# Designing a minibinder for the SSB domain of Chlorobaculum tepidum

The surface covered by the binder is made mostly of β-strands, with aliphatic side chains bordered by arginines and aromatic rings. It belongs to the SSB domain of single-stranded DNA-binding protein 2 from Chlorobaculum tepidum. Every structure and every effect on binding described here is computed rather than measured.

Target sequence: INSVIIAGNLTKDPVFRQTNSGGTPVVNFSIACNRRFRDSNHQWQEDVCYVGVVAWNKLAESCRDNLRKSSAVLVDGELQSRTWKAQDGTSRTVVEIKARRIQFLN

Starting binder, 77 residues: SNYNLEMHLDDEGRFEFFFGDDPFVVDLGKLSIEEQIEALERIKRRIEEYLSDEEYRQLAAFVAEALQEIIEEIRAQ

Structure prediction before any mutation:
């Protein structure tokens, strides 16, 4: 199994495009996810994770129409890796969530 | 209006998430398929207790649905 459930706020407006081959809708955005925890001294600490999200098809169109910078979302999906060649010829890999379901909180 | 929710789940390692301020940790990698389902169902029921709490109802419903889908995926193996 490969499942991620996360809540967070968009760091920027989502980026919507359509693929060259089939015109398939796709949207990319990043969310900031805050986690609070108590350390061994019983003091509250906070950690922030930034994670990329990709959504396809009708879900991508819904994100385009409903999300802006700072929008709050719940995301259910799976981790996937994406690899490309950078301009300097090196391979780059990023891990992101392929969304199955997104709930808009605003 | 902001929720603390982060959940990572795979079948090779630890399953850990926070629901509000409550951490949940289960090591699914050492469990049989049936034990994994039972553990996830137990967590789902604990999450469902929050459906009566107005502050957490929306989050609880979202997480419970996601957990049910994971359980069904495991059963389909």
């Amino acid at each position: 199994i490969n499942s991620v459930i996360i809540a967070g706020n968009l760091t920027k407006d989502p980026v919507f495009r359509q693929t060259n081959s089939g015109g398939t809708p796709v949207v990319n955005f990043s969310i900031a996810c805050n986690r609070r925890f108590r350390d061994s001294n019983h003091q509250w600490q906070e950690d922030v994770c930034y994670v990329g999200v990709v959504a396809w098809n009708k879900l991508a169109e819904s994100c385009r129409d409903n999300l802006r910078k700072s929008s709050a979302v719940l995301v259910d999906g799976e981790l996937q890796s994406r690899t490309w060649k950078a301009q300097d010829g090196t391979s780059r890999t990023v891990v992101e969530i392929k969304a199955r379901r997104i709930q808009f909180l605003n | 209006s902001n929720y603390n929710l982060e959940m990572h789940l795979d079948d090779e390692g630890r399953f850990e998430f926070f629901f509000g301020d409550d951490p949940f940790v289960v090591d699914l990698g050492k469990l049989s398929i049936e034990e994994q389902i039972e553990a996830l169902e137990r967590i789902k029921r604990r999450i469902e207790e929050y459906l009566s709490d107005e502050e957490y109802r929306q989050l609880a419903a979202f997480v419970a649905e996601a957990l049910q889908e994971i359980i069904e995926e495991i059963r389909a193996q």

The binder's first strand pairs with the target strand that carries Ile5 and Ala7, while its second helix lies across target Ile5, Leu74 and Arg101. Each variant is built from and compared with the parent sequence, meaning the best design up to that point.

## The paired strands and the helix beside them

Is the Leu5Val + Glu6Leu + His8Tyr + Glu16Pro variant predicted to retain less affinity for the target than the parent sequence?

Yes, it is predicted to retain less, and it is set aside. In the parent, binder Leu5 rests against target Ile5 and shares a backbone hydrogen bond with target Ala7, and binder His8 lies on target Val4. Binder Glu6 only grazes the target, and Glu16 has no lasting contact. The variant cannot be placed reliably, so its contacts are unknown. Proline lacks a backbone NH and may disturb the binder's second strand, but no substitution can be singled out.

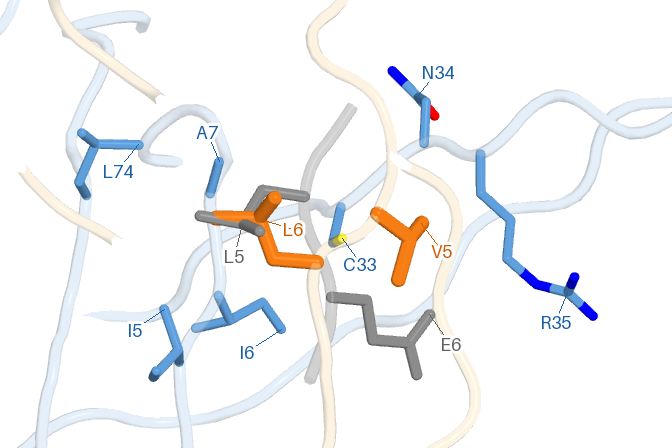
Leu5Val + Glu6Leu near target Ile5, Ala7 and Arg35, with old side chains in gray, new ones in orange and target residues in blue. Only one of the repeated predictions is pictured each time, with dashes for its possible hydrogen bonds; the text goes by what most predictions agree on, which may be fewer bonds.

Is the Val63Gly variant expected to be a stronger binder?

No, it is modelled as a weaker one, so valine stays. Binder Val63, in the second helix, only brushes target Ile5, yet with glycine no dependable bound arrangement emerges. So light a contact hardly explains the result. Glycine favors helices poorly and leaves a gap, so the damage may be to the binder's own fold.

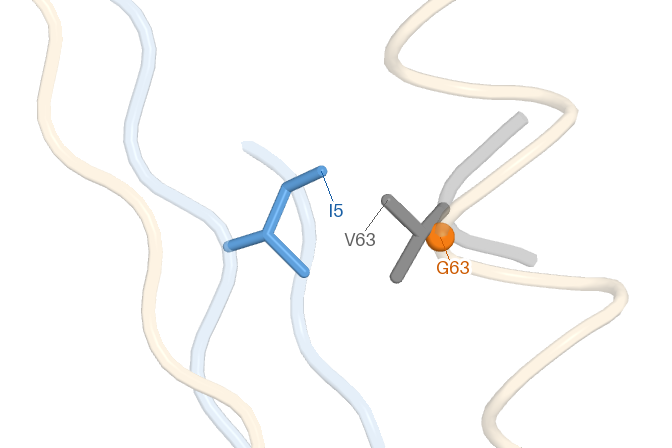
Val63Gly beside target Ile5.

With Leu5Val + Glu6Val, does the binder become less sticky toward the target?

Yes, it is computed to be less sticky, and the parent sequence stands. Both substitutions lie in the binder's first strand, where Leu5 meets target Ile5 and Ala7, and Glu6 skims target Ile6 and Arg35. The variant's position on the target is uncertain. Valine generally suits strands, so a local misfit seems likelier than a broken strand, though either substitution could be responsible.

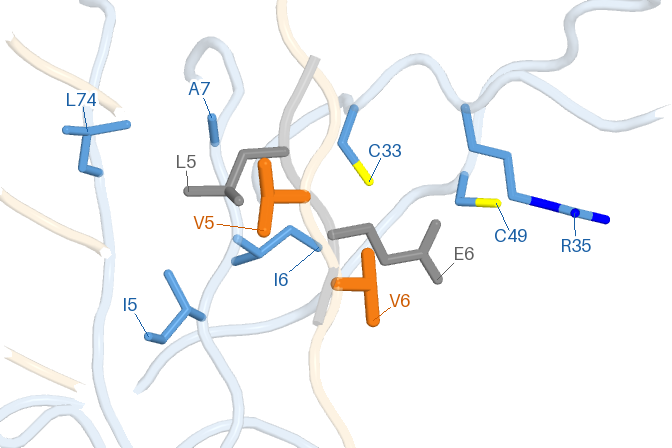
Leu5Val + Glu6Val with target Ile5, Ile6, Ala7, Arg35 and Leu74.

## The patches around target Phe37 and Leu74

What does Glu16Val + Phe18Tyr + Pro23Gln + Leu59Ala do to binding?

It strengthens predicted binding, and this variant becomes the parent sequence. On the binder's second strand, Phe18 scarcely reaches target Arg36, whereas Tyr18 lies against target Arg35 and Phe37. On the third strand, Pro23 has no stable contact, whereas Gln23 meets target Phe37 and hydrogen-bonds to the backbone of target Arg38. Binder Ala59 touches target Leu74 as leucine does, and position 16 stays clear of the target.

Some contacts go, including binder Tyr3 with target Leu105 and the backbone bond between binder Leu9 and target Ser3. The new hold around target Phe37 plausibly outweighs them, but the gain belongs to the substitutions as a group.

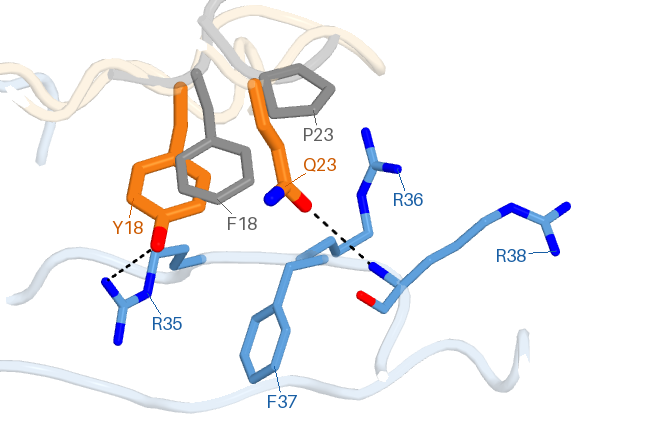
Phe18Tyr + Pro23Gln with target Arg35, Arg36, Phe37 and Arg38.

Does the Leu5Ile variant retain less affinity than the parent sequence?

No, it is predicted to hold more, and isoleucine is carried forward. In this parent, binder Leu5 contacts target Ile5, Ile6 and Ala7. Isoleucine keeps the backbone bond to Ala7 but sets its side chain against target Leu74. Binder Tyr3 shifts from target Leu74 back to Leu105, and binder Phe15 reaches target Ile1, while binder Gln58 and Ala59 loosen their contacts. A β-branched residue may suit the strand in these surroundings, although the earlier valine variants suggest that branching alone is not enough.

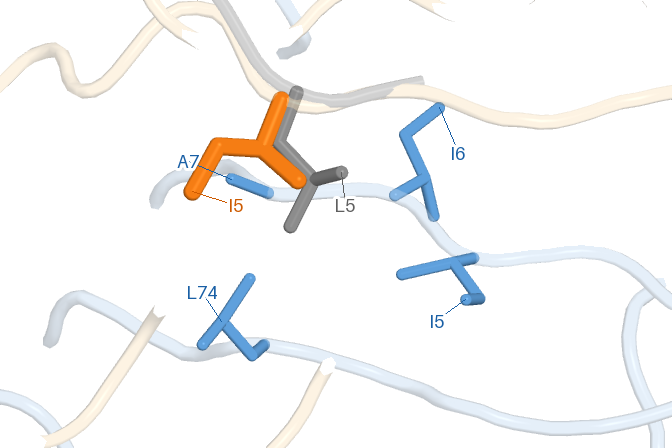
Leu5Ile among target Ile5, Ile6, Ala7 and Leu74.

## The first strand and the target's C-terminal end

Is the Met7Leu variant a stronger binder?

No, it is expected to be weaker, and methionine stays. Binder Met7 stretches along target Ser3, Val4 and Ile5. Leucine keeps the backbone bond and side-chain contact with Ile5 but gives up Ser3 and Val4. Further away, binder Gln23 loses its hold on target Phe37 and Arg38. The longer, unbranched methionine probably follows this stretch of the target more closely.

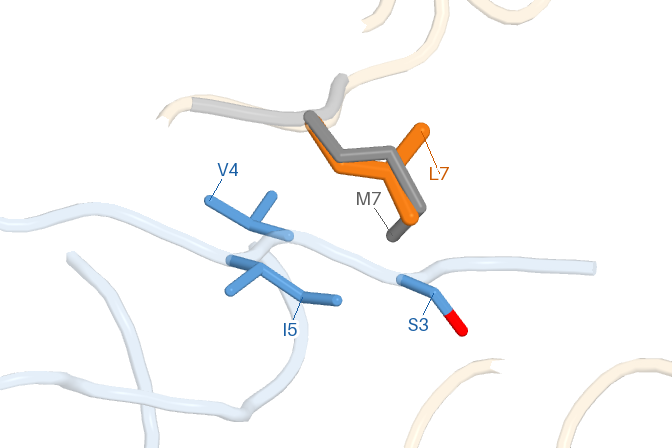
Met7Leu alongside target Ser3, Val4 and Ile5.

With Gln58Arg, does the binder become less sticky toward the target?

No, it is computed to be about equally sticky, and the parent sequence is unchanged. In the binder's second helix, Gln58 lightly touches target Gln103 and Leu105. The longer arginine settles against Gln103 and hydrogen-bonds to the backbone of target Phe104. These added contacts bring no clear benefit, perhaps because exposed polar groups are already well served by water.

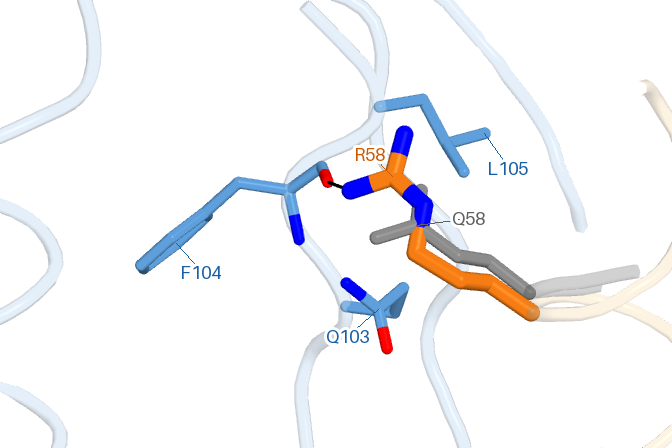
Gln58Arg near target Gln103, Phe104 and Leu105.

What does Glu6Val do to binding?

Nothing notable: predicted binding holds steady, and the parent sequence stays. Binder Glu6 now forms a salt bridge with target Arg35, which valine replaces with nonpolar contact. Binder Tyr18 gains a hydrogen bond to the same arginine, while binder Asp21 loses its salt bridge with target Arg36 and binder Phe15 leaves target Ile1. The gains and losses appear to cancel.

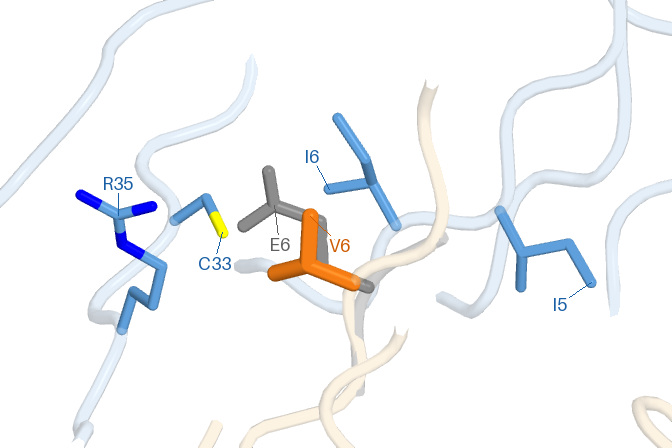
Glu6Val with target Ile5, Ile6, Cys33 and Arg35.

Does the Met7Leu + His8Leu variant retain less affinity than the parent sequence?

Yes, far less by prediction, and neither substitution is kept. Binder Leu7 again misses target Ser3 and Val4. Binder His8 has only glancing contact with target Ser3, Val4 and Arg35, and Leu8 merely brushes Arg35. Despite some gains elsewhere, binder Ile5, Phe15 and Gln23 come away from target Leu74, Ile1 and Phe37, respectively. The drop exceeds that of Met7Leu alone, which suggests that His8Leu adds harm in this pairing, though its own faint contacts do not show why.

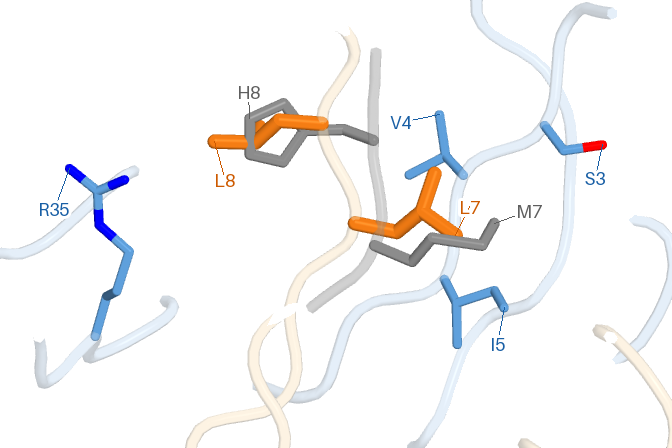
Met7Leu + His8Leu with target Ser3, Val4, Ile5 and Arg35.

Is the Tyr3Ile variant a stronger binder?

No, it is modelled as far weaker, so tyrosine remains. Binder Tyr3 sits in the loop before the first strand and leans on target Leu105. With isoleucine, the binder finds no convincing placement. The broad aromatic ring may cover this edge of the interface in a way that a compact, branched side chain cannot.

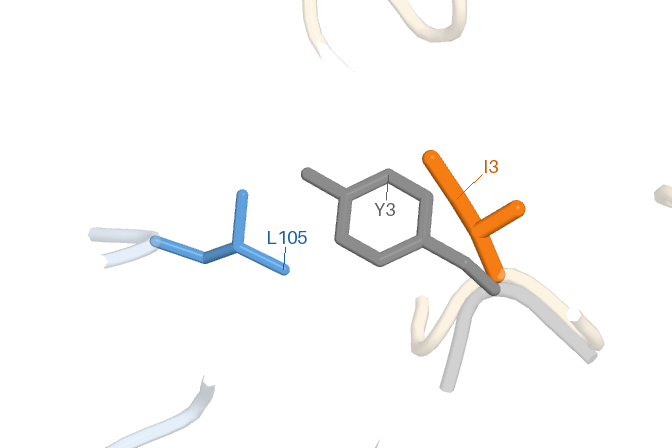
Tyr3Ile beside target Leu105.

With Glu6Val + Gln58Arg, does the binder become less sticky toward the target?

No, it is predicted to become stickier, and both substitutions enter the parent sequence. Binder Val6 again trades the salt bridge with target Arg35 for nonpolar contact, and binder Tyr18 hydrogen-bonds to that arginine. Binder Arg58 replaces glutamine's light touch with a bond to the backbone of target Phe104. Each substitution is neutral alone on the same parent, so small benefits may be adding up. The losses at binder Phe15 and Asp21 seen with Glu6Val alone also do not recur.

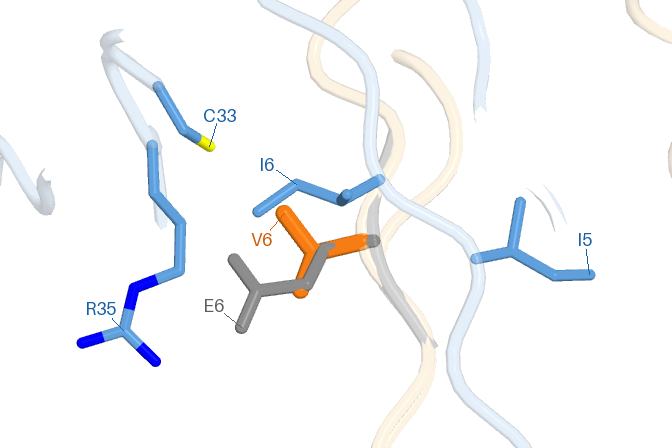
The Glu6Val site of the pair, with target Ile5, Ile6, Cys33 and Arg35.

What does Ile5Val in the binder do to binding?

It slightly strengthens computed binding, and valine is carried forward. Like isoleucine, binder Val5 bonds to the backbone of target Ala7 and touches target Leu74, but it also nestles against Ala7. Binder Ala59 regains target Leu74, and binder Arg58 meets target Leu105, so the smaller side chain may allow a closer fit. The parent now contains Val5 and Val6, the very pair that lowers predicted affinity in the starting design. Their value evidently depends on the rest of the binder.

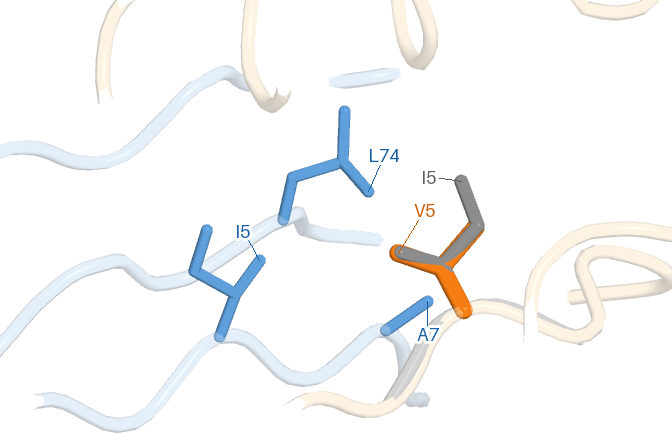
Binder Ile5Val with target Ile5, Ala7 and Leu74.

## The outer helix and the binder's sheet

Does the Glu38Ala variant retain less affinity than the parent sequence?

No, its expected affinity is about the same, and it is not adopted. Binder position 38 lies in the first helix, where neither glutamate nor alanine keeps contact with the target. Small shifts elsewhere, such as the loss of a hydrogen bond between binder Asp21 and target Arg38, have no evident net effect.

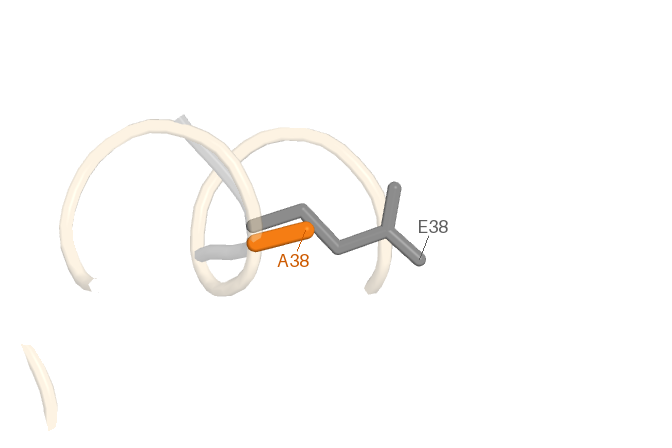
Glu38Ala in the binder, with no target residue near enough to draw.

Is the Val6Asp + His8Thr + Arg14Lys + Phe15Leu variant a stronger binder?

No, it is predicted to be weaker, and the parent sequence stands. Binder Asp6 still touches target Arg35 and adds Ile6, but binder Tyr18 loses its hydrogen bond to Arg35, and binder Val5 its close fit against target Ala7. Binder Leu15 does not hold target Ile1 as Phe15 does. Position 8 of the binder remains marginal and position 14 stays off the interface. Aspartate's poor fit to strands and the missing aromatic ring are plausible causes, though neither is isolated.

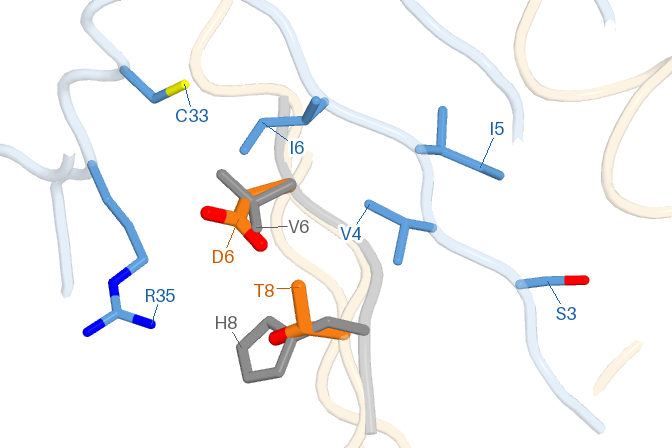
Val6Asp + His8Thr with target Ser3, Val4, Ile6 and Arg35.

With Gln23Ser + Ala59Leu, does the binder become less sticky toward the target?

Yes, it is modelled as less sticky, and both substitutions are dropped. Binder Ser23 loses glutamine's contacts with target Phe37 and Arg38, including the hydrogen bond to the Arg38 backbone, and binder Tyr18 loses its bond to target Arg35. Binder Leu59 keeps target Leu74 and adds Leu105. Serine is probably too short to reach the target, although the bulkier leucine could also shift the fit.

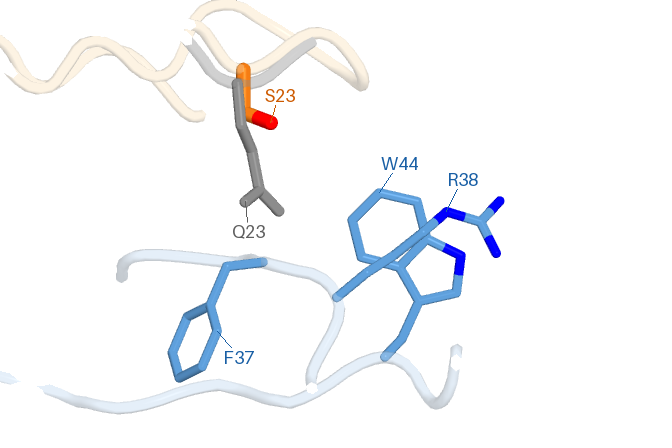
Gln23Ser near target Phe37, Arg38 and Trp44.

## The interface as a whole

The best design is the one produced by Ile5Val. It differs from the start by Leu5Val + Glu6Val + Glu16Val + Phe18Tyr + Pro23Gln + Gln58Arg + Leu59Ala and is predicted to bind far better, with moderate confidence in the modelled interface.

Final binder: SNYNVVMHLDDEGRFVFYFGDDQFVVDLGKLSIEEQIEALERIKRRIEEYLSDEEYRRAAAFVAEALQEIIEEIRAQ

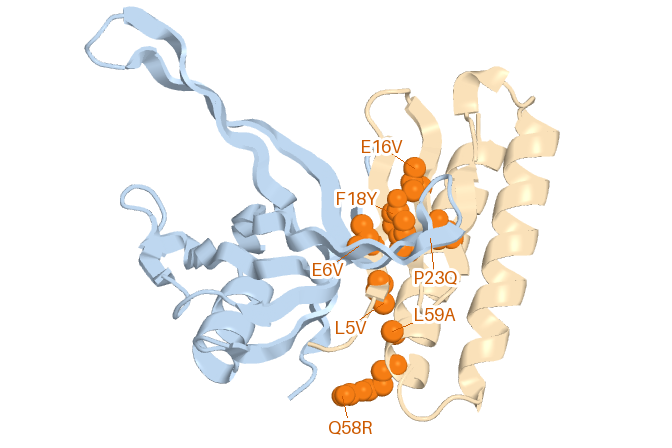
The final complex, with the target in pale blue, the binder in pale orange and side chains that differ from the start as orange spheres.

The predictions favor a binder strand that pairs with the backbone of target Ile5 and Ala7. Along this part of the binder, they prefer tyrosine at position 3 against target Leu105, and flexible methionine at 7 along target Ser3 to Ile5. Once the other substitutions are present, they favor a small β-branched residue at binder position 5, between target Ala7 and Leu74. Binder Val6 on target Arg35 helps when paired with binder Arg58 reaching the backbone at the target's C-terminal end.

Around target Phe37, the favored designs carry binder Tyr18 and Gln23, which combine reach with hydrogen bonding, together with Ala59 over target Leu74, though none of these is tested alone. Binder Phe62 spanning target Ile5, Leu74 and Arg101, and binder Glu65 in a salt bridge with that arginine, appear in both the starting and final interfaces but are never varied.

The predictions argue against isoleucine at binder position 3, leucine at 7 (especially with leucine at 8) and glycine at 63. With less certainty, because they occur only in combinations, they also disfavor aspartate at 6, proline at 16 and smaller side chains at 15 and 23.